# Nanobody design against a putative gamma-glutamylcyclotransferase

Target, a putative gamma-glutamylcyclotransferase: MENKNKLFIYGTLIDPEIQELVWGRKIKGTADILKGYKKSKIKIDGAIYPLIVLSKNGKVEGLVIKVTDDELKKIDKYETDSYKRIEVDLESRKSAWVYVKNY

Starting nanobody, numbered sequentially along the chain: QVQLVESGGGLVQAGGSLRLACIASGRTSNLLVVAWFRQAPGKEREFVAAIAWLVDKTYYGESVKGRFTISRDNAKNTVYLQMNRLKPEDTAVYFCAAASKLPLPITDPSAYQFWGQGTQVTVSS

Folding the sequences together gives this model.
């Protein structure tokens, strides 16, 4: 119905071309920071992709976008079982979803 | 692990039509895009068309716009390339390719992780 889900993005989903392929539209996000994490890398099917891991003094720069429930389901498919989403508090005091490694 | 199998190639006269199919199997739920590339003898692989796996978006190379149509049937995990008004210049081996994530543009063959073995299309005058 409406774009009620906030999602913090820090990797391939920042690319507008990827956004179009995953959920069919380009979204201009708002810059934000996630503290307590740092960027790292994961290998999926022979390619290397960014992820975030807990880091006591770390921070991750990214964007907050608003997406519909249906779009979030499509993003879940794109992230596969390799990632899960959790809810976090950002430096701006916004609450948002973020994808992290699925252990 | 995605396997791609092309079919539908063959010999056709100029002005004719041909429909290629690419059947995807294995871990297809995380695909992002499926594309067709073609390679004529002595030439580099050329982007033909692509279709997004999750949304209804299609993309075409300039040389085929208006003549070729890419589509898919989700129930069969199959992507089709309808080729109309074929020209001798369309003669090539046609490859199906798929990517689960894109480190490079969709027109770059190096962006794709999974490839079929190709199917020959020959257009005679």
């Amino acid at each position: 119905m409406e774009n009620k889900n906030k999602l913090f993005i820090y990797g391939t989903l920042i690319d507008p071309e990827i956004q179009e392929l995953v959920w069919g539209r380009k979204i201009k996000g708002t810059a934000d920071i996630l503290k307590g994490y740092k960027k790292s890398k994961i290998k999926i099917d022979g390619a290397i992709y960014p992820l975030i891991v807990l880091s006591k003094n770390g921070k991750v720069e990214g964007l907050v976008i608003k997406v519909t429930d249906d779009e979030l389901k499509k993003i879940d498919k794109y992230e596969t079982d390799s990632y899960k989403r959790i809810e976090v508090d950002l430096e701006s005091r916004k609450s948002a979803w973020v994808y992290v490694k699925n252990y | 692990q995605v396997q791609l199998v092309e079919s539908g190639g063959g010999l056709v006269q100029a002005g004719g039509s041909l429909r290629l199919a690419c059947i995807a199997s294995g871990r297809t739920s995380n695909l992002l895009v499926v594309a067709w590339f073609r390679q004529a003898p002595g030439k580099e692989r050329e982007f033909v068309a692509a279709i997004a796996w999750l949304v209804d978006k299609t993309y075409y190379g300039e040389s085929v716009k208006g003549r070729f149509t890419i589509s898919r049937d989700n129930a069969k995990n199959t992507v089709y390339l309808q080729m109309n008004r074929l020209k001798p210049e369309d003669t090539a081996v046609y490859f199906c390719a798929a990517a689960s994530k894109l480190p490079l543009p969709i027109t770059d063959p190096s962006a794709y992780q999974f490839w079929g073995q190709g199917t020959q299309v020959t257009v005679s005058s």

All structures and binding outcomes here are computer predictions, not laboratory measurements.

## CDR1 and CDR3 beside target Thr80 and Tyr78

What happens with aspartate in place of the nanobody's Asn30, a CDR1 residue resting against target Thr80? The change is predicted to be tolerated, with no gain, so the starting design remains the reference, the best so far. The variant's pose is too uncertain to show how the added negative charge is accommodated.

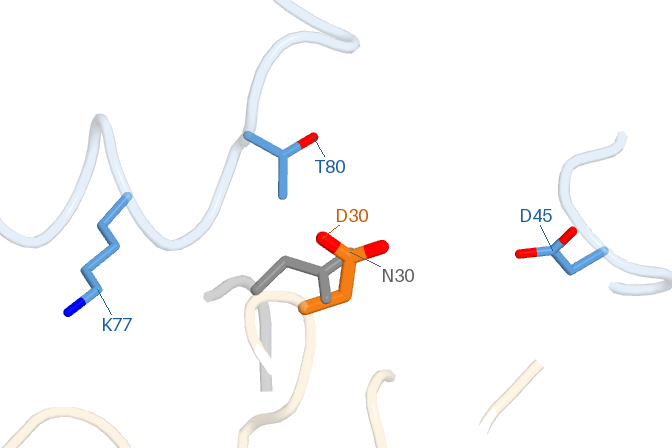
Aspartate in place of Asn30 near target Asp45, Lys77 and Thr80, with the old side chain gray, the new one orange and target residues blue. In every panel, a dashed line is a polar contact in that particular model; the text counts only contacts that most of the models share.

How does arginine fare in place of Ser100, which sits in CDR3 and only grazes target Tyr78? Predicted binding is stronger, and this design becomes the reference. Arg100 forms a salt bridge with Asp45 in a target loop. The likely benefit is reach, since the longer side chain engages a residue that serine does not.

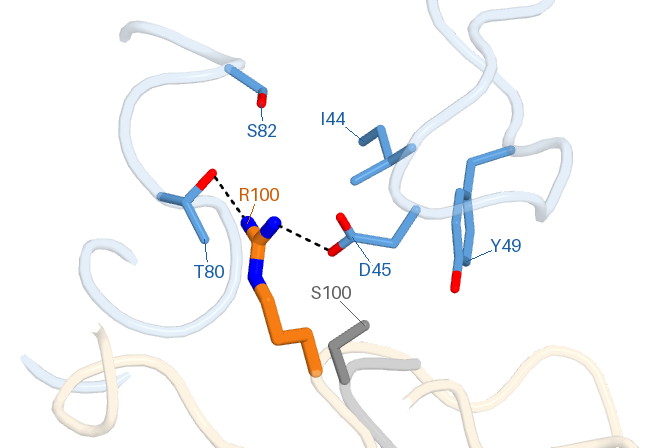
Arginine in place of Ser100, with target Ile44, Asp45 and Tyr49.

## CDR2 and CDR1 at the flanks

In CDR2, Lys57 lies against target Glu20 and Gly24. What does tyrosine do in its place? This trial is disfavored by the calculation, and Lys57 stays. No reliable pose emerges, but a rigid ring may fit this end of the target helix less easily than a flexible chain.

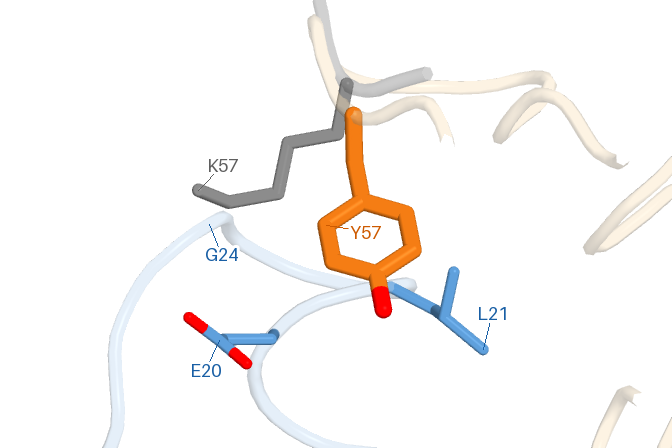
Tyrosine in place of Lys57, with target Glu20, Leu21 and Gly24.

What about threonine in place of Asn30, the nanobody's contact with target Thr80? The modelled interaction is about as strong as before, and the reference stands. Thr30 also rests on Thr80, while the nanobody's Lys57 loses touch with target Glu20. One small polar side chain seems to serve as well as the other.

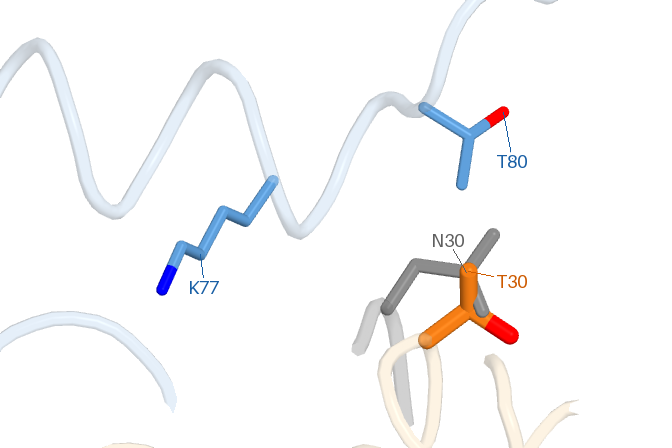
Threonine in place of Asn30, with target Lys77 and Thr80.

The next trial pairs tyrosine in place of Asn30, which meets target Thr80, with glutamine in place of Lys57, which meets target Glu20 and Gly24. How does the combination compare? It is predicted to be tolerated, and neither change is kept. Tyr30 maintains the Thr80 contact, whereas Gln57 only brushes Glu20 and Gly24. Both changes may be neutral, or their effects may cancel.

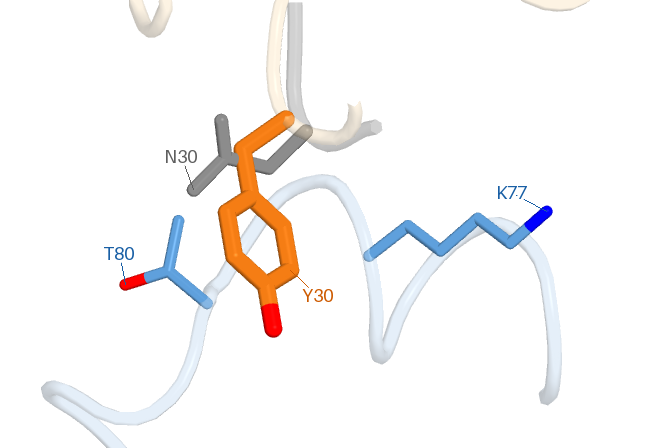
Tyrosine in place of Asn30, with target Lys77 and Thr80.

## Around target Asp45, Tyr49 and Leu21

In CDR3, Lys101 lies against target Tyr49 and Tyr78 and forms a salt bridge with Glu79, while the nanobody's Gln113 skims Tyr49. What follows from methionine in place of Lys101 and asparagine in place of Gln113? The variant is predicted to bind worse and is set aside. Its pose is uncertain. Methionine cannot pair with Glu79, a plausible cost, but the trial does not separate the changes.

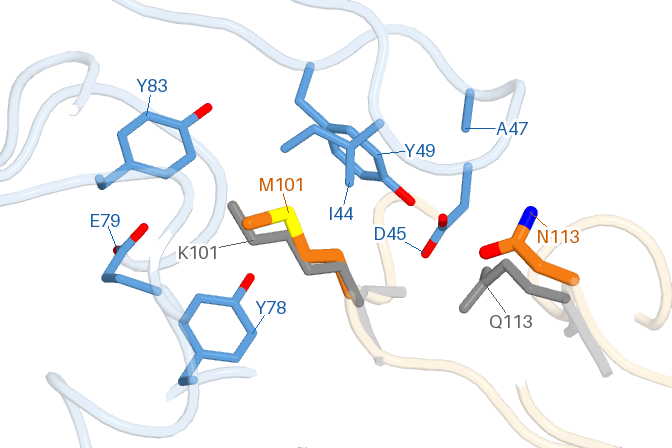
Methionine in place of Lys101 and asparagine in place of Gln113, with target Asp45, Tyr49, Tyr78 and Glu79.

Arg100 of the nanobody makes a salt bridge to target Asp45. What is the effect of tyrosine in its place? Predicted binding is essentially unchanged, so the reference keeps arginine. Tyr100 lightly touches target Asp45 and Tyr78, and the nanobody's Leu102 gains a contact with target Leu21. The salt bridge therefore seems replaceable, and a large side chain reaching toward Asp45 may matter more than its charge.

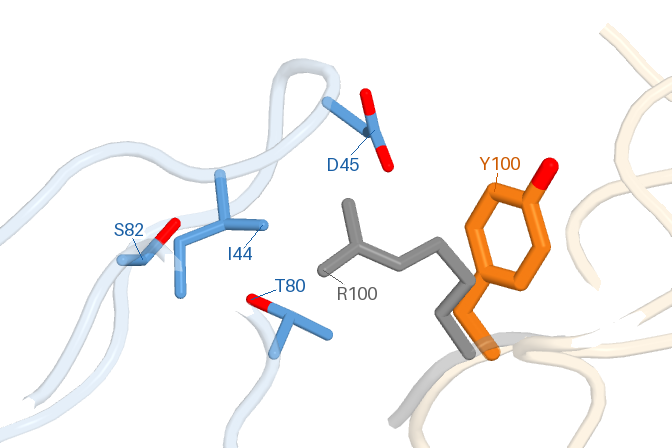
Tyrosine in place of Arg100, with target Ile44, Asp45 and Thr80.

How does the design respond to tryptophan in place of Tyr59, a CDR2 residue leaning on target Leu21? The modelled interaction gets weaker, and Tyr59 is retained. With no dependable pose, the cause is open. The larger ring system might crowd the other nanobody residues gathered around Leu21.

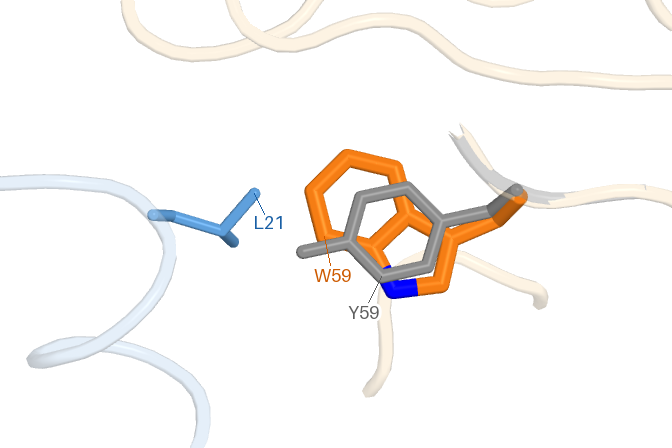
Tryptophan in place of Tyr59 beside target Leu21, with the variant laid onto the earlier design's pose.

Phe114 in CDR3 has no consistent contact with the target. What does tyrosine bring in its place? The calculation finds little difference, and the reference is unchanged. The new hydroxyl allows a hydrogen bond to target Asp45, while the nanobody's Lys57 loses its contact with target Glu20. An exposed hydrogen bond may add little because it replaces similar bonds to water.

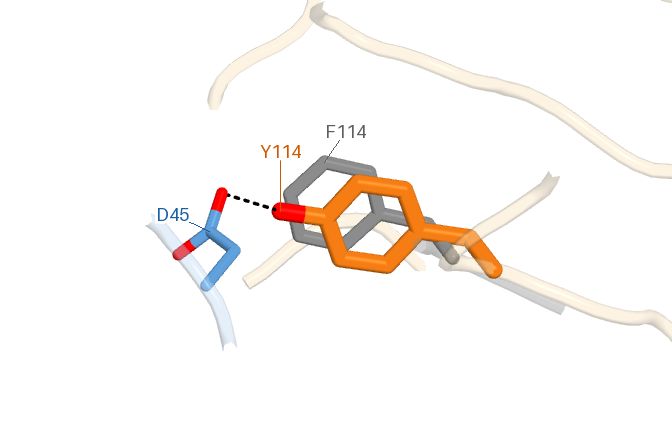
Tyrosine in place of Phe114, with target Asp45.

What comes of arginine in place of Lys101 together with alanine in place of Gln113? The lysine contacts target Tyr49, Tyr78 and Glu79, and the glutamine just reaches Tyr49. The pair is predicted to be advantageous, and both changes enter the reference.

Arg101 preserves the tyrosine contacts and the Glu79 salt bridge, adds packing against target Ile44, and hydrogen-bonds to both the backbone and side chain of Tyr78. Ala113 and the nanobody's Phe114 settle against target Asp45. Farther off, the nanobody's Arg27 gains a salt bridge to target Asp81, and its Lys57 leaves target Gly24. Arginine's broad, donor-rich tip and alanine's small size could both help, though this trial alone cannot divide the credit.

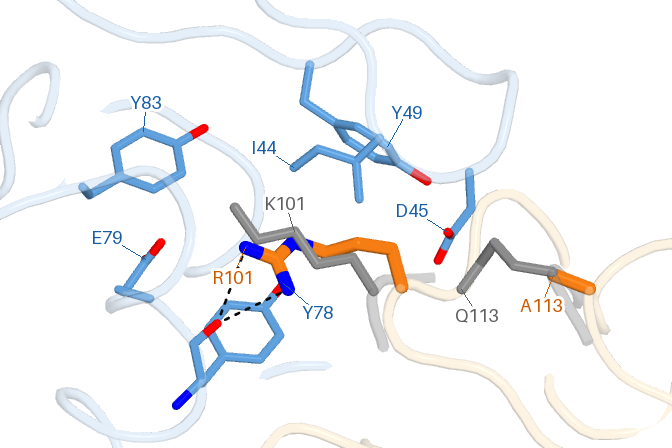
Arginine in place of Lys101 and alanine in place of Gln113, with target Ile44, Asp45, Tyr49, Tyr78 and Glu79.

## Along the target's helices and neighboring loops

Leu54 in CDR2 bridges target Val22 and Lys77. How does asparagine do in its place? This change is predicted to be tolerated but is not carried forward. Asn54 makes only glancing contact with target Lys74 and Lys77. Meanwhile, the nanobody's Val33 and Val55 gain contact with target Leu21, and its Lys57 with target Gly24, which may offset the lost hydrophobic packing.

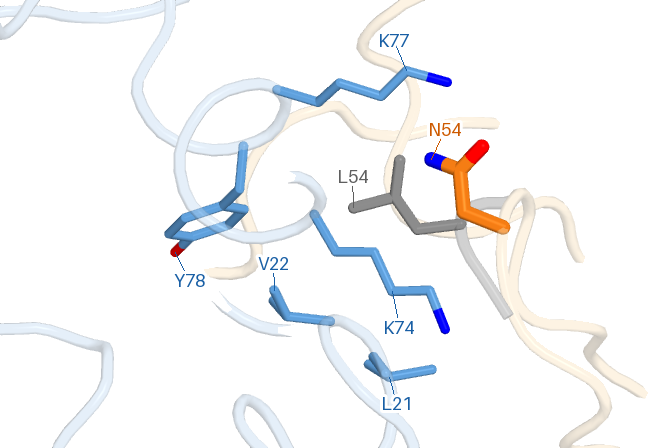
Asparagine in place of Leu54, with target Val22, Lys74 and Lys77.

What results from glycine in place of Ala113, the CDR3 residue nestled against target Asp45? Predicted binding is weaker, so alanine stays. Gly113 makes no lasting target contact. The nanobody's Arg101 also loses its hydrogen bond to the backbone of target Tyr78, and its Leu32 parts from target Val22, although Val55 and Lys57 gain contacts with target Leu21 and Gly24, respectively. Alanine's methyl group probably supplies packing and helps steady CDR3.

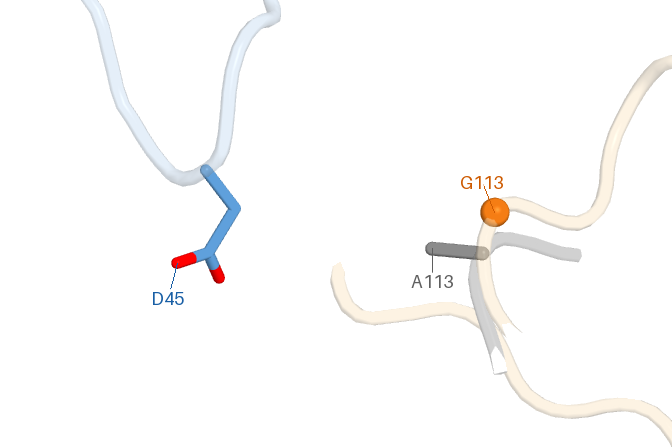
Glycine in place of Ala113, with target Asp45.

In the current reference, Asn30 of CDR1 only brushes target Lys77. What does glycine do in its place? The change is favored by the calculation and gives a new reference. Gly30 lightly touches target Lys77 and Thr80. The nanobody's Val55 gains contact with target Leu21 and its Lys57 with target Gly24, while the salt bridge from its Arg27 to target Asp81 disappears.

These contacts do not readily explain the gain, since the same CDR2 contacts appear in the previous two trials. Aspartate, threonine and tyrosine bring no gain in earlier designs, so glycine's backbone freedom may be what lets CDR1 settle.

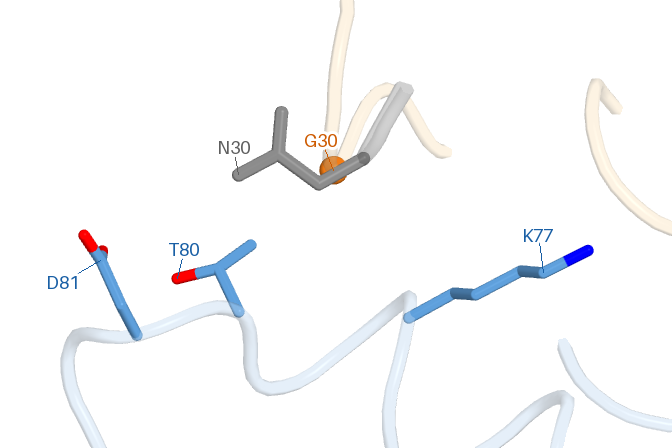
Glycine in place of Asn30, with target Lys77, Thr80 and Asp81.

## Contacts with target Tyr78 and Leu21

The nanobody's Arg101 lies among target Ile44, Tyr49 and Tyr78, hydrogen-bonding to Tyr78 and pairing with Glu79. What happens with lysine in its place? The design is predicted to bind worse, and arginine is kept. Lys101 retains the packing and the salt bridge but lacks the hydrogen bonds to Tyr78. This single change shows that arginine itself contributes to the prediction, probably because its guanidinium group can satisfy several acceptors at once.

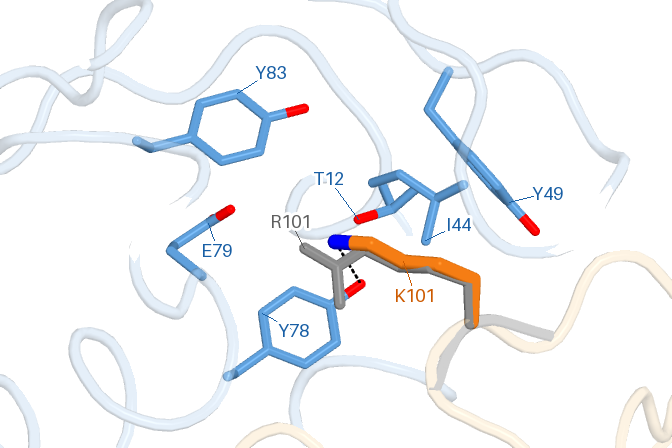
Lysine in place of Arg101, with target Ile44, Tyr49, Tyr78 and Glu79.

How does threonine fare in place of Ile106, a CDR3 residue pressed against target Leu21? The modelled interaction gets much weaker, and the reference holds. Thr106 merely skims target Glu17 and Leu21. The nanobody's Arg101 also loses contact with target Ile44, and its Ala113 with target Asp45. A smaller, more polar side chain likely covers Leu21 poorly, and the distant losses suggest that isoleucine helps position the whole loop.

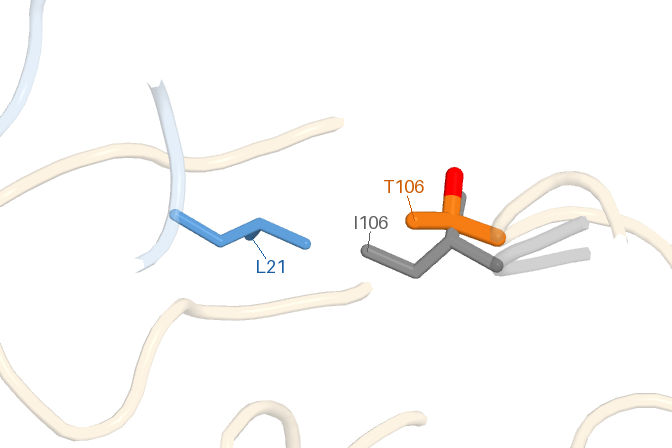
Threonine in place of Ile106, with target Leu21.

Val55 in CDR2 contacts target Leu21, Trp23, Gly24 and Lys74, while Leu102 in CDR3 grazes target Ile18, Leu21 and Tyr49. What is the effect of proline in place of Val55 with phenylalanine in place of Leu102? The combination is predicted to be severely damaging, and neither change is adopted. No trustworthy pose is found. Proline could distort CDR2 and phenylalanine could crowd the interface, but the trial cannot assign the loss to either.

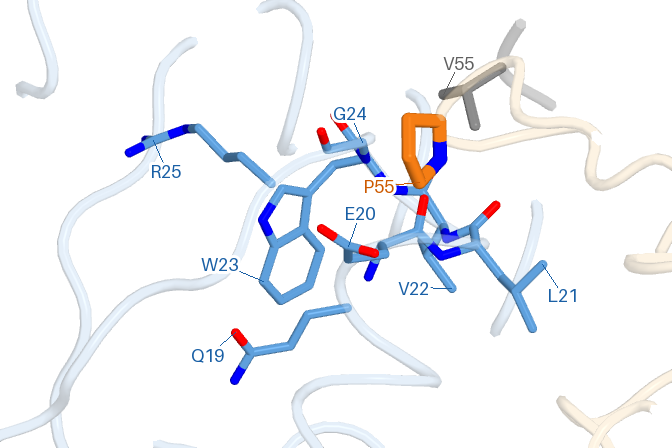
Proline in place of Val55 near target Leu21, Trp23 and Gly24, with the variant laid onto the earlier design's pose.

## The whole interface

The best design overall carries glycine in place of Asn30, arginine in place of Ser100, arginine in place of Lys101 and alanine in place of Gln113. It is predicted to bind far better than the starting nanobody, with moderate confidence in the modelled interface.

Its sequence is: QVQLVESGGGLVQAGGSLRLACIASGRTSGLLVVAWFRQAPGKEREFVAAIAWLVDKTYYGESVKGRFTISRDNAKNTVYLQMNRLKPEDTAVYFCAAARRLPLPITDPSAYAFWGQGTQVTVSS

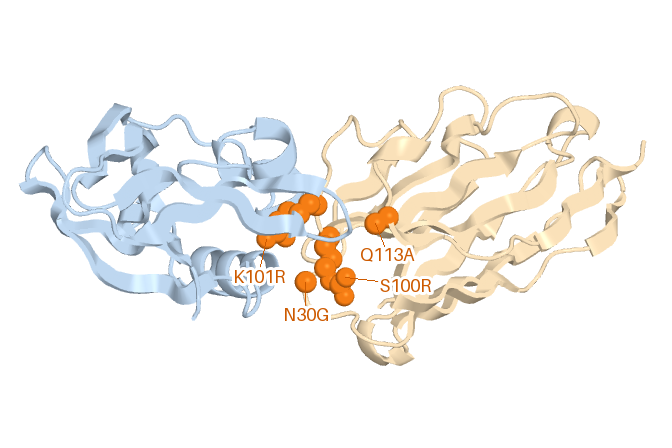
The final complex, with the target pale blue, the nanobody pale orange and side chains that differ from the start as orange spheres.

The predictions favor hydrophobic coverage of the target helix bearing Leu21. The nanobody's Leu32, Ala52, Val55, Tyr59 and Ile106 all surround that residue, and isoleucine at 106 is strongly preferred to threonine. Nearby, position 54 accepts leucine or asparagine.

At the site formed by target Ile44, Tyr49, Tyr78 and Glu79, they favor arginine at nanobody position 101, which combines packing, positive charge and hydrogen bonding. Near target Asp45, they favor a large side chain at 100, either arginine or tyrosine, and a compact alanine at 113. In CDR1, they favor glycine at 30.

The changes to avoid, according to the calculations, are tyrosine at 57, tryptophan at 59, lysine at 101, threonine at 106 and glycine at 113. Methionine at 101 with asparagine at 113, and proline at 55 with phenylalanine at 102, are disfavored as pairs.